# A minibinder and a TauD/TfdA-like protein, swap by swap

The target was a TauD/TfdA-like domain-containing protein from Bacteroidota.

Target sequence: MFHTFIKDISYSTSIDFPEQLKKLIKETKVVHLKDLPENIDYKEFYSDLVLQLGEIVGIGEDALTGNATQEQWTDIRYDKARETTFRHSNTRQPLHTDAAYASFDLDVNFFFCLENAEIGGATTFVDAESIIYILSKYEPELFDRIQKTEVKFGKGEDQRKTRKIIYREDSVLKLNWNYYRVSPENTVDAKALCEDFHNFLENRIVAAGLQTPVTLKVGDGLFFHDTTILHGRNSFFGERCLIKGGFNFN

Starting minibinder sequence: GRMERLLRRLLADFAQHLREYEERIAAGEKDDETGKERGGDGFSLAYLLINFAQTLRYYFANAEEERRRQ

Structure prediction before any mutation:
Amino acid sequence: MFHTFIKDISYSTSIDFPEQLKKLIKETKVVHLKDLPENIDYKEFYSDLVLQLGEIVGIGEDALTGNATQEQWTDIRYDKARETTFRHSNTRQPLHTDAAYASFDLDVNFFFCLENAEIGGATTFVDAESIIYILSKYEPELFDRIQKTEVKFGKGEDQRKTRKIIYREDSVLKLNWNYYRVSPENTVDAKALCEDFHNFLENRIVAAGLQTPVTLKVGDGLFFHDTTILHGRNSFFGERCLIKGGFNFN
Amino acid sequence: GRMERLLRRLLADFAQHLREYEERIAAGEKDDETGKERGGDGFSLAYLLINFAQTLRYYFANAEEERRRQ
């Protein structure tokens, strides 16, 4: 299963491997790193690797309050005591960007897998250009509205961002989106826009089978741009644990 | 076999979540159909059912793949 914005790469002990990986991440948007040795300290391995790729961002949050903690590593694992949050549930997570409500911007999200679910649990992706094309073709009035309206996003007490859902930086079309983080402080028109865009994503993208799933094996890494794709998660059964971090290119 | 045991575990897990939902309703908690007040997953029967249906579909896809390899 191969897509132009998603590529696999096998781990290599070559001295050039970190630069090859970095180049591939820049060019491809989503990179699945495979074939690490079994039974190594994956956290130590990925910590060392990511320092060669870019500058680590403190993305941590308190799971219950939503407040920023500045931690560099976050576990995404099923936890029945906290299963009312996406981070610790086994439920489907809709398409979003991770920094949609954060005061910082993020170039690359990364996961590495400590436990893989018995059923489901793929991370899912759709590239921004496909979303924007489909929107412009099938919902031209929504496409016009979305380009004219800034939206407020927030989480907890201290994380806020106001941005257009579709925006352009340095000639690159980007998305800023998280349905469940749309602020109640938005205007009536902005709230209605967000409901319409959520329904567009669910009905025209998700229900149409246009998400591409990537399932990690233990030890695998997954690197993906935050704003040139949307990502989600399929529901799952069994124990699952991914460790999450983020970095910006230097 | 292995796939049958996995299905039984999946069904038992769903039944347990449904019992827990019913207990919370009986204790007075209100169904949160939108999920927005609790960050998406909320306390919602509709969401519980939708997520179970999705996971069950993945189970059947895995079971069909295993049958074809045999």
């Amino acid at each position: 299963m191969f897509h132009t914005f998603i590529k696999d790469i096998s781990y290599s002990t070559s001295i050039d491997f970190p630069e090859q990986l970095k180049k591939l991440i820049k060019e491809t948007k989503v990179v699945h790193l495979k074939d690490l040795p079994e039974n190594i300290d994956y956290k130590e391995f990925y910590s060392d690797l990511v320092l060669q790729l870019g500058e680590i961002v403190g993305i941590g949050e308190d799971a219950l309050t939503g407040n920023a903690t500045q931690e560099q590593w976050t576990d995404i694992r099923y936890d029945k005591a906290r299963e009312t949050t996406f981070r610790h549930s086994n439920t489907r997570q809709p398409l979003h960007t991770d920094a949609a409500y954060a005061s910082f911007d993020l170039d690359v999200n990364f996961f590495f897998c400590l436990e893989n679910a018995e059923i489901g649990g793929a991370t899912t992706f759709v590239d921004a250009e496909s979303i924007i094309y489909i929107l412009s073709k099938y919902e031209p009035e929504l496409f016009d509205r979305i380009q004219k309206t800034e939206v407020k996003f927030g989480k907890g007490e201290d994380q806020r961002k106001t941005r257009k859902i579709i925006y352009r930086e340095d000639s690159v079309l980007k998305l800023n989106w998280n349905y469940y983080r749309v602020s109640p402080e938005n205007t009536v028109d902005a709230k209605a826009l967000c409901e319409d865009f959520h329904n567009f994503l669910e009905n025209r993208i998700v229900a149409a089978g246009l998400q591409t799933p990537v399932t990690l094996k233990v030890g695998d890494g997954l690197f993906f741009h935050d704003t040139t794709i949307l990502h989600g998660r399929n529901s799952f059964f069994g124990e699952r644990c991914l460790i999450k971090g983020g970095f910006n290119f230097n | 076999g292995r796939m049958e045991r996995l299905l039984r575990r999946l069904l038992a897990d769903f039944a347990q979540h449904l019992r827990e939902y019913e207990e919370r309703i009986a204790a007075g908690e209100k169904d949160d159909e939108t999920g927005k007040e609790r960050g998406g997953d909320g306390f919602s029967l509709a969401y519980l059912l939708i997520n179970f249906a999705q996971t069950l579909r993945y189970y059947f896809a895995n079971a069909e793949e295993e049958r074809r390899r045999q």

Every structure and every shift in binding described here came from computation, and none was checked by experiment.

## Helix 1 and the target's Phe237

Round 1 tried D13F, and predicted binding was weaker. The binder's Asp13, on helix 1, had rested against target Phe237. Pairing aromatic rings can look attractive, but the variant could not be placed reliably, so crowding by the larger side chain was only a possible explanation. The starting design remained the incumbent, the best so far.

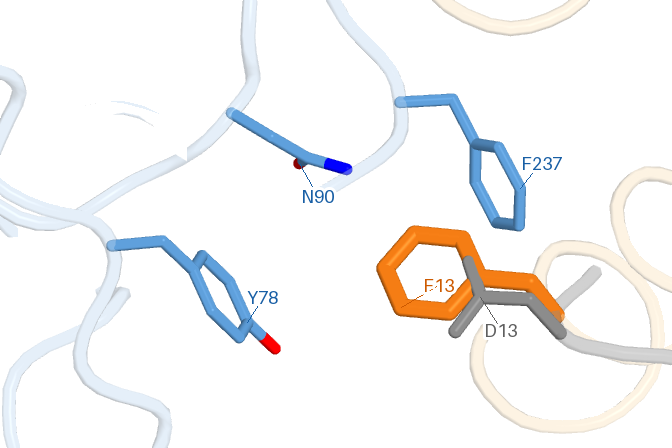
D13F is shown with target Tyr78, Asn90 and Phe237, with the old side chain gray, the new one orange and target residues blue. Each close-up shows one of several predicted models, with close polar atoms joined by dashes; a bond that most other predictions lack is treated as absent in the text.

In round 2, R9K was predicted to be very harmful and was dropped. Binder Arg9 had formed a salt bridge with target Glu118 while lying against Phe237, and the lysine variant gave no dependable arrangement. Since the charge was preserved, the loss suggested a need for arginine's reach or its flat guanidinium group.

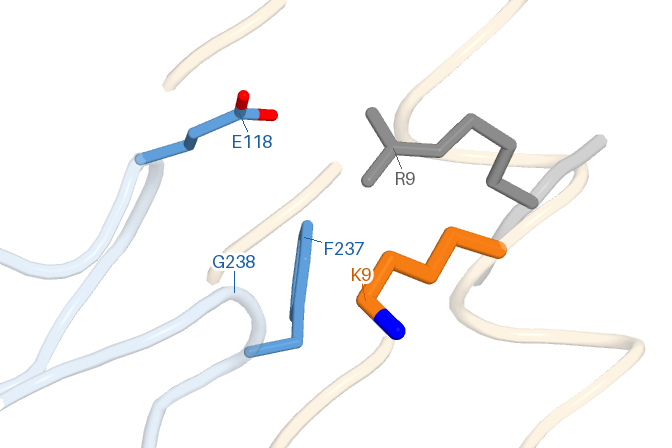
R9K is shown with target Glu118, Phe237 and Gly238.

## The middle of helix 2 and the binder loop

N51L, in round 3, was predicted to destabilize the complex severely. Binder Asn51 had touched target Thr91 and hydrogen-bonded to the backbone of Arg92, while its own backbone bonded to Ser235. Leucine is similar in size, but its side chain cannot hydrogen-bond. That probably mattered, though no trustworthy model emerged to show it.

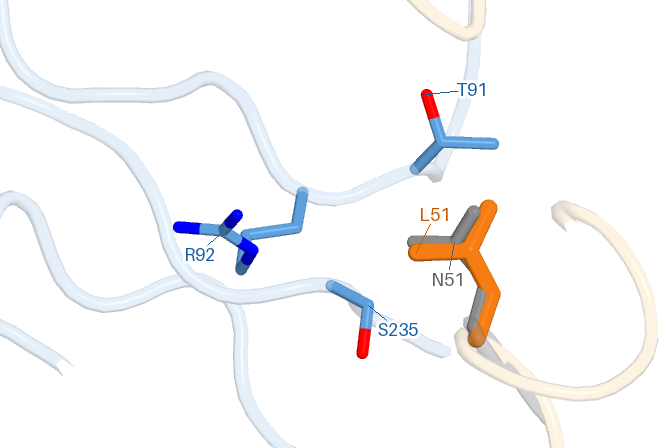
N51L is laid onto the earlier pose beside target Thr91, Arg92 and Ser235.

Round 4 tested N51H, and predicted binding was much weaker, so Asn51 stayed. Histidine can donate and accept hydrogen bonds, yet this variant's placement was also uncertain. Polarity alone seemed insufficient, perhaps because a ring could not meet the target's Arg92 backbone as the small amide had.

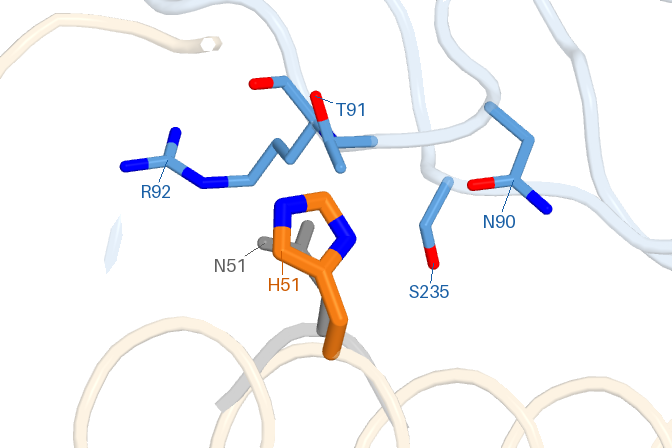
N51H is laid onto the earlier pose beside target Asn90, Thr91, Arg92 and Ser235.

The round 5 swap, K36D, was predicted to be very harmful and was discarded. From the binder loop, Lys36 had lain against target Tyr179 and Tyr180 and formed a salt bridge with Glu195. No reliable complex was obtained, but aspartate would be expected to lose the long aliphatic stem and face Glu195 with a like charge.

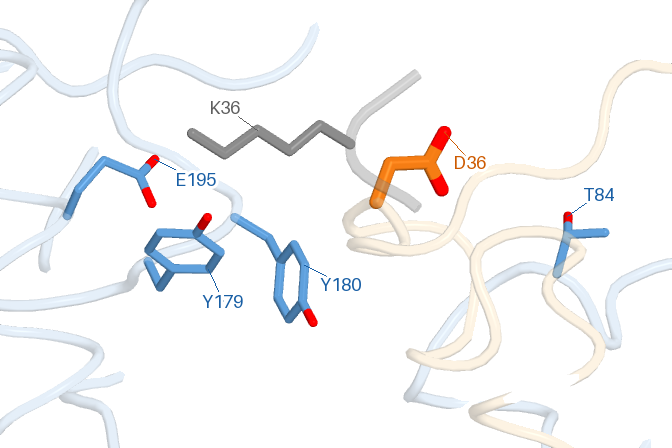
K36D is shown with target Tyr179, Tyr180 and Glu195.

## The far end of helix 2

With N62M in round 6, predicted binding was much stronger, and the variant became the incumbent. Binder Asn62 had only grazed target Glu118 and Ile119, whereas methionine packed against both. Its flexible, nonpolar chain plausibly covered Ile119 better. Binder Leu10 also gained contact with Ile119, while binder Asp41 lost a hydrogen bond to target Ser89.

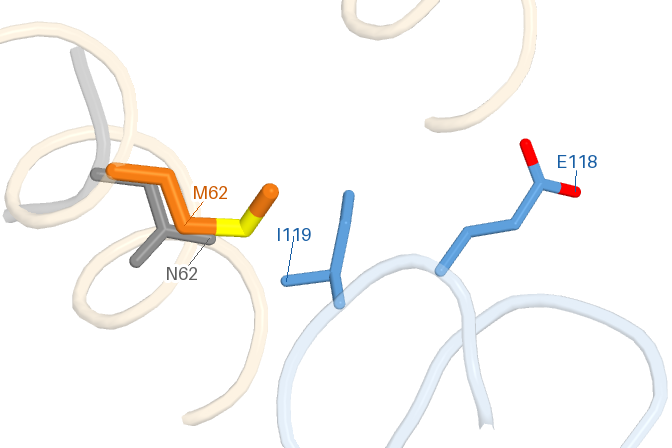
N62M is shown with target Glu118 and Ile119.

Round 7 brought Y58D, which was predicted to stabilize the complex and was kept. Binder Tyr58 had contacted target Gly120 and Asn234, hydrogen-bonding to the latter. Aspartate retained only the Gly120 contact, but binder Gln54 now touched Asn234 and bonded to it, so removing the ring may have made room for a neighbor. The gain came despite binder His17 losing hydrogen bonds to target Lys80 and Glu83.

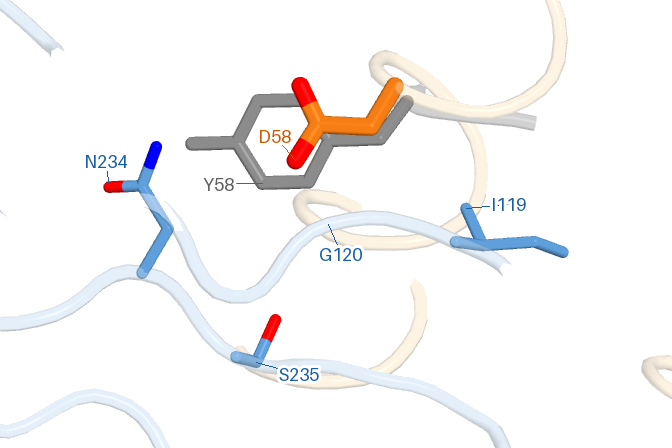
Y58D is shown with target Gly120, Asn234 and Ser235.

## Around the target's Asn90, Thr91 and Arg92

H17K, in round 8, left predicted binding essentially unchanged and was not adopted. On helix 1, His17 had only brushed target Tyr78 and Glu83, while lysine reached Asn90 with a hydrogen bond. That bond may have just repaid the cost of ordering a flexible side chain and displacing water.

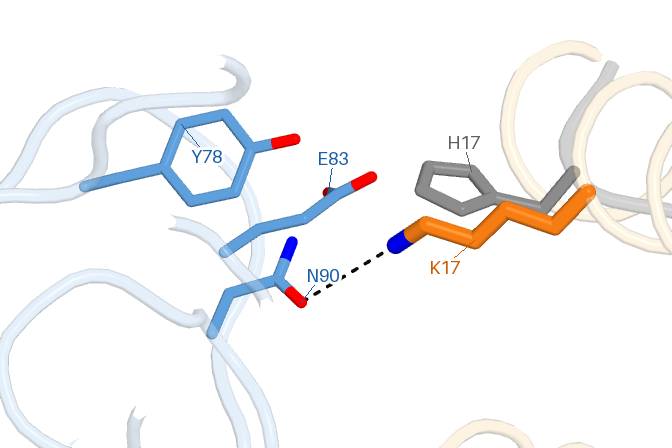
H17K is shown with target Tyr78, Glu83 and Asn90.

In round 9, N51D made predicted binding far weaker and was rejected. Aspartate preserved the modelled contacts with target Thr91, Arg92 and Ser235 and even added packing against Arg92, so the contacts did not explain the loss. Possibly a partly buried charge was costly, especially on a side chain unable to donate a hydrogen bond.

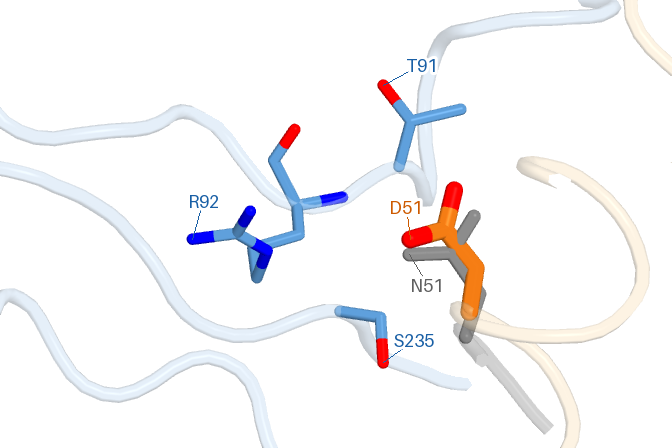
N51D is shown with target Thr91, Arg92 and Ser235.

Round 10's D41H was predicted to be harmless but no help, and the incumbent stood. By then, Asp41 in the binder loop made only glancing contact with target Thr84. Histidine settled against target Phe86 and Thr91, but this extra packing brought no evident benefit.

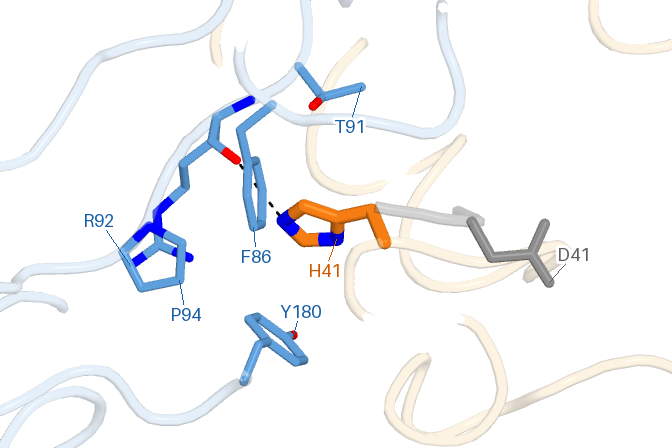
D41H is shown with target Phe86, Thr91 and Arg92, with the old binder laid onto the new pose.

Q54N followed in round 11 and was predicted to be harmful, so Gln54 stayed. The binder's glutamine had packed against target Arg92 and Asn234 and hydrogen-bonded to Asn234 and to Ser235, including its backbone. Asparagine carries the same amide on a shorter stem and scarcely reached Arg92 or Ser235, which pointed to length as the requirement. New packing of binder Asp41 against target Thr84 did not compensate.

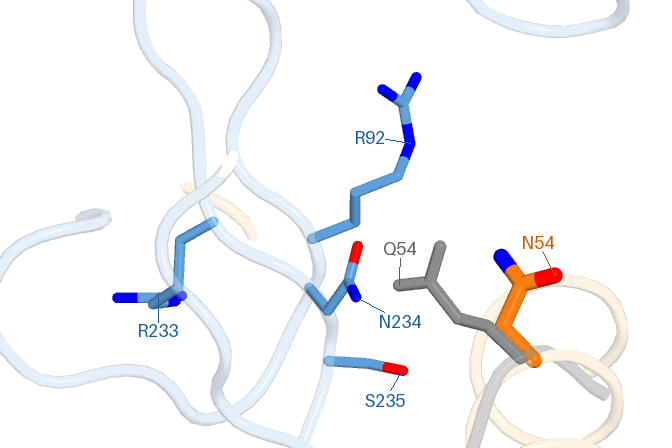
Q54N is shown with target Arg92, Asn234 and Ser235.

Round 12 tried N51E, which was predicted to destabilize the complex greatly and was dropped. Glutamate added both length and charge, and gave no credible bound arrangement. Together with leucine, histidine and aspartate, it suggested that the site beside target Thr91, Arg92 and Ser235 required a small, neutral hydrogen-bonding group.

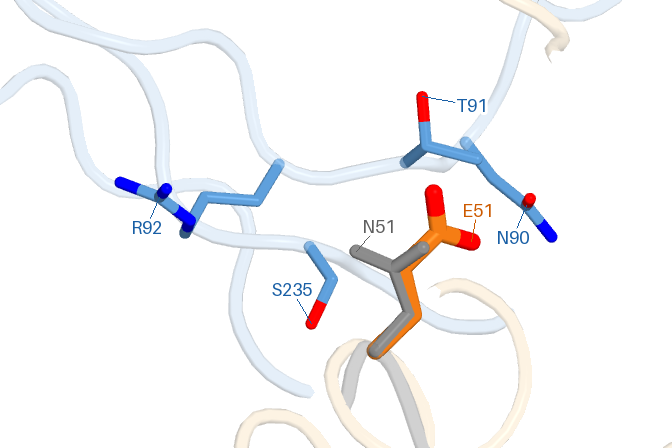
N51E is laid onto the earlier pose beside target Asn90, Thr91, Arg92 and Ser235.

## Along the binder loop and helix 2

With R38W in round 13, predicted binding was weaker, and the swap was set aside. Arg38 in the binder loop had no persistent target partner. Tryptophan lay against target Thr84, and the binder shifted: its Arg24 formed a salt bridge with target Glu83, and its Asp32 touched and hydrogen-bonded to Thr84. These gains did not account for the result, though the shifted fit may have been poorer overall.

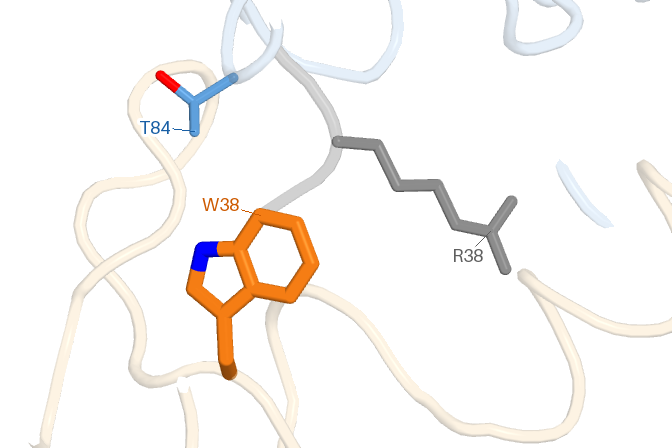
R38W is shown with target Thr84, with the old binder laid onto the new pose.

D58Q, in round 14, was predicted to be neutral, so Asp58 remained. Glutamine kept the contact with target Gly120, packed against Asn234 and hydrogen-bonded to Asn234 and Ser235, while binder Asn51 lost its packing against Ser235. These changes may have cancelled in a region that binder Gln54 already served.

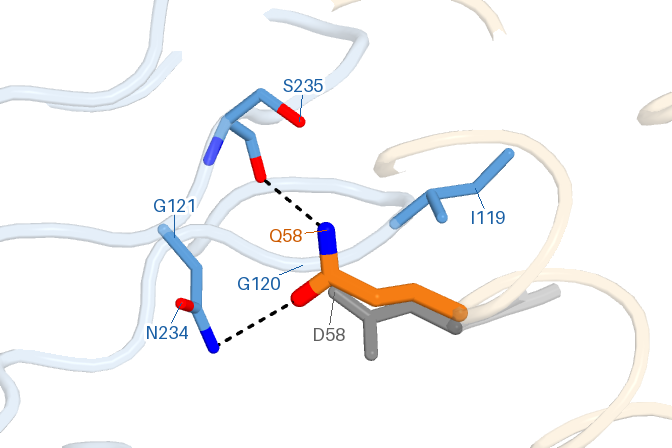
D58Q is shown with target Gly120, Asn234 and Ser235.

Round 15 introduced D41P, which was predicted to be helpful and joined the incumbent. Where binder Asp41 had skimmed target Thr84, proline nestled against Thr84, Thr85, Phe86 and Thr91. The backbone of binder Thr34 gained a hydrogen bond to target Tyr180, and binder Tyr47 touched and bonded to target Thr91. Because histidine had added packing here without benefit, proline's restriction of the loop's shape may have mattered too.

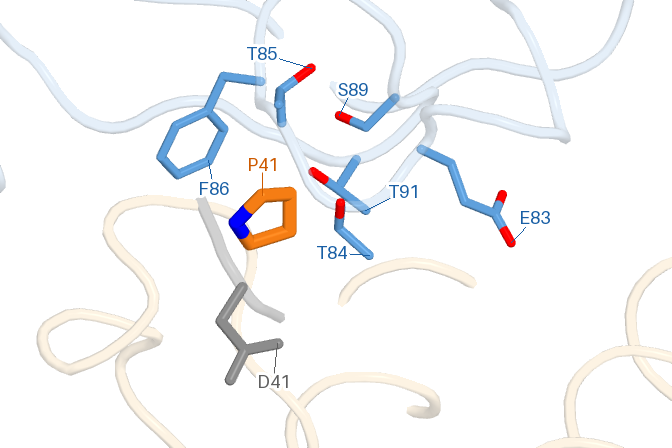
D41P is shown with target Thr84, Thr85, Phe86 and Thr91, with the old binder laid onto the new pose.

In round 16, G40L made no appreciable difference to predicted binding and was left out. Binder Gly40 had sat at the fringe of target Thr84, Phe86 and Tyr180. Leucine reached target Thr85, but binder Pro41 lost contact with Thr91, apparently an even trade.

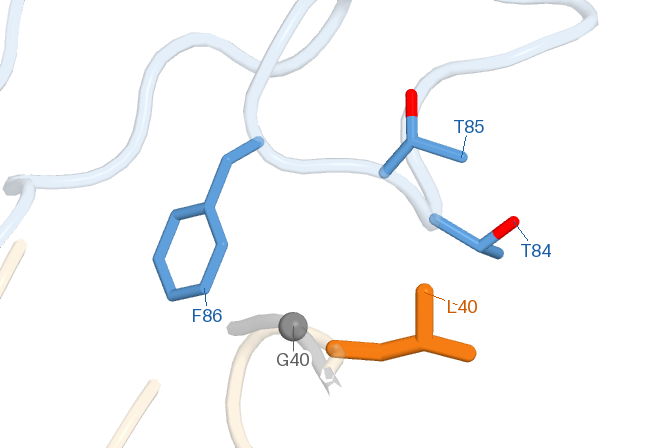
G40L is shown with target Thr84, Thr85 and Phe86.

After I50K in round 17, predicted binding was stronger, and the swap was carried forward. Neither side chain at this helix 2 position made lasting contact with the target, though binder Gln54 regained packing against target Arg92. The contacts explained little, and any effect was presumably indirect, perhaps through overall charge or the seating of the helix.

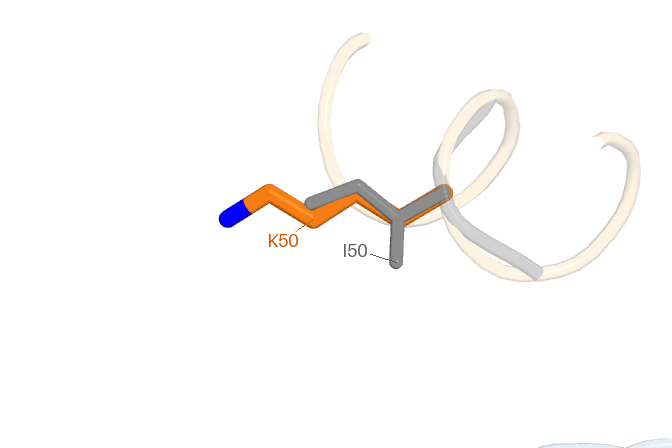
I50K is shown with no target residue near enough to be drawn.

Round 18 tested P41Y, which was predicted to destabilize the complex, so Pro41 was retained. Tyrosine contacted target Glu83, Asn90 and Thr91 and hydrogen-bonded to Asn90, but gave up Thr84, Thr85 and Phe86. Backbone hydrogen bonds from binder Thr34 to target Tyr180 and from binder Gly39 to target Arg181 disappeared. Binder Tyr47 switched its bond from target Thr91 to Tyr180, and binder His17 gained one to Glu83. The loop seemed to have lost the fit that proline supported.

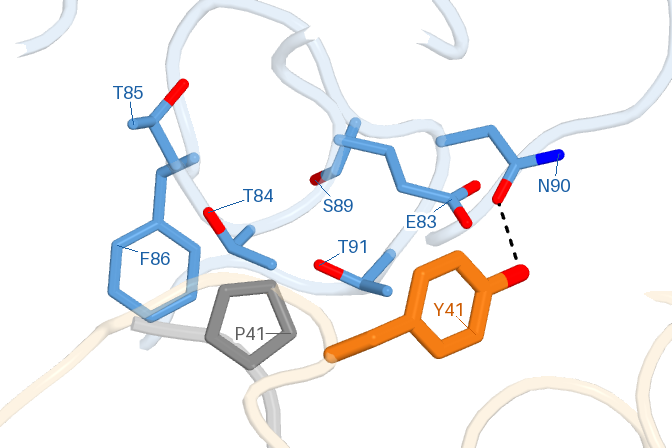
P41Y is shown with target Glu83, Thr84, Thr85, Phe86, Asn90 and Thr91.

## The interface as a whole

The best design overall carried D41P+I50K+Y58D+N62M. Its interface was modelled with confidence, and its predicted binding was much stronger than that of the start.

Final sequence: GRMERLLRRLLADFAQHLREYEERIAAGEKDDETGKERGGPGFSLAYLLKNFAQTLRDYFAMAEEERRRQ

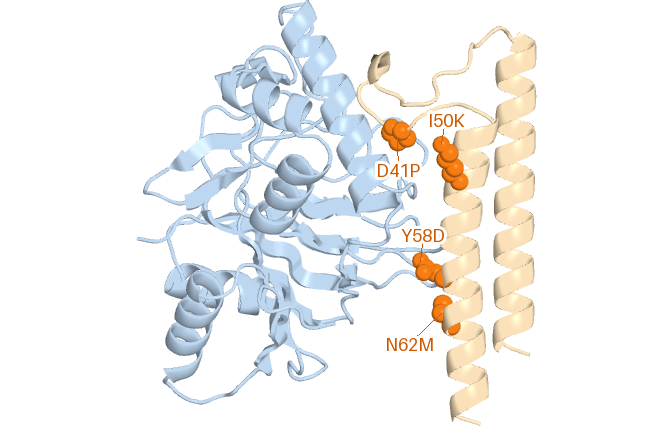
The whole final complex is shown with the target pale blue, the binder pale orange and the side chains that differ from the start as orange spheres.

The predictions favored nonpolar cover over target Ile119 and Phe237, with methionine at binder position 62 and arginine at 9 pairing with target Glu118. Binder Leu6, Leu10, Thr55 and Tyr59 also lined this patch, though they were never varied. Against target Arg92, Asn234 and Ser235, the preference was for neutral amides of particular lengths: asparagine at 51 and glutamine at 54. At nearby 58, aspartate did better than tyrosine, and glutamine did about as well as aspartate.

In the binder loop, the predictions favored lysine at 36 facing target Glu195 and proline at 41 against target Thr84 to Phe86. Off the contact surface, lysine outdid isoleucine at 50. The predictions argued against replacing Asn51, shortening Gln54, exchanging Arg9 for lysine, reversing the charge at 36, or placing large aromatic rings at 13, 38 or 41. Extra contacts alone were a poor guide to stronger predicted binding.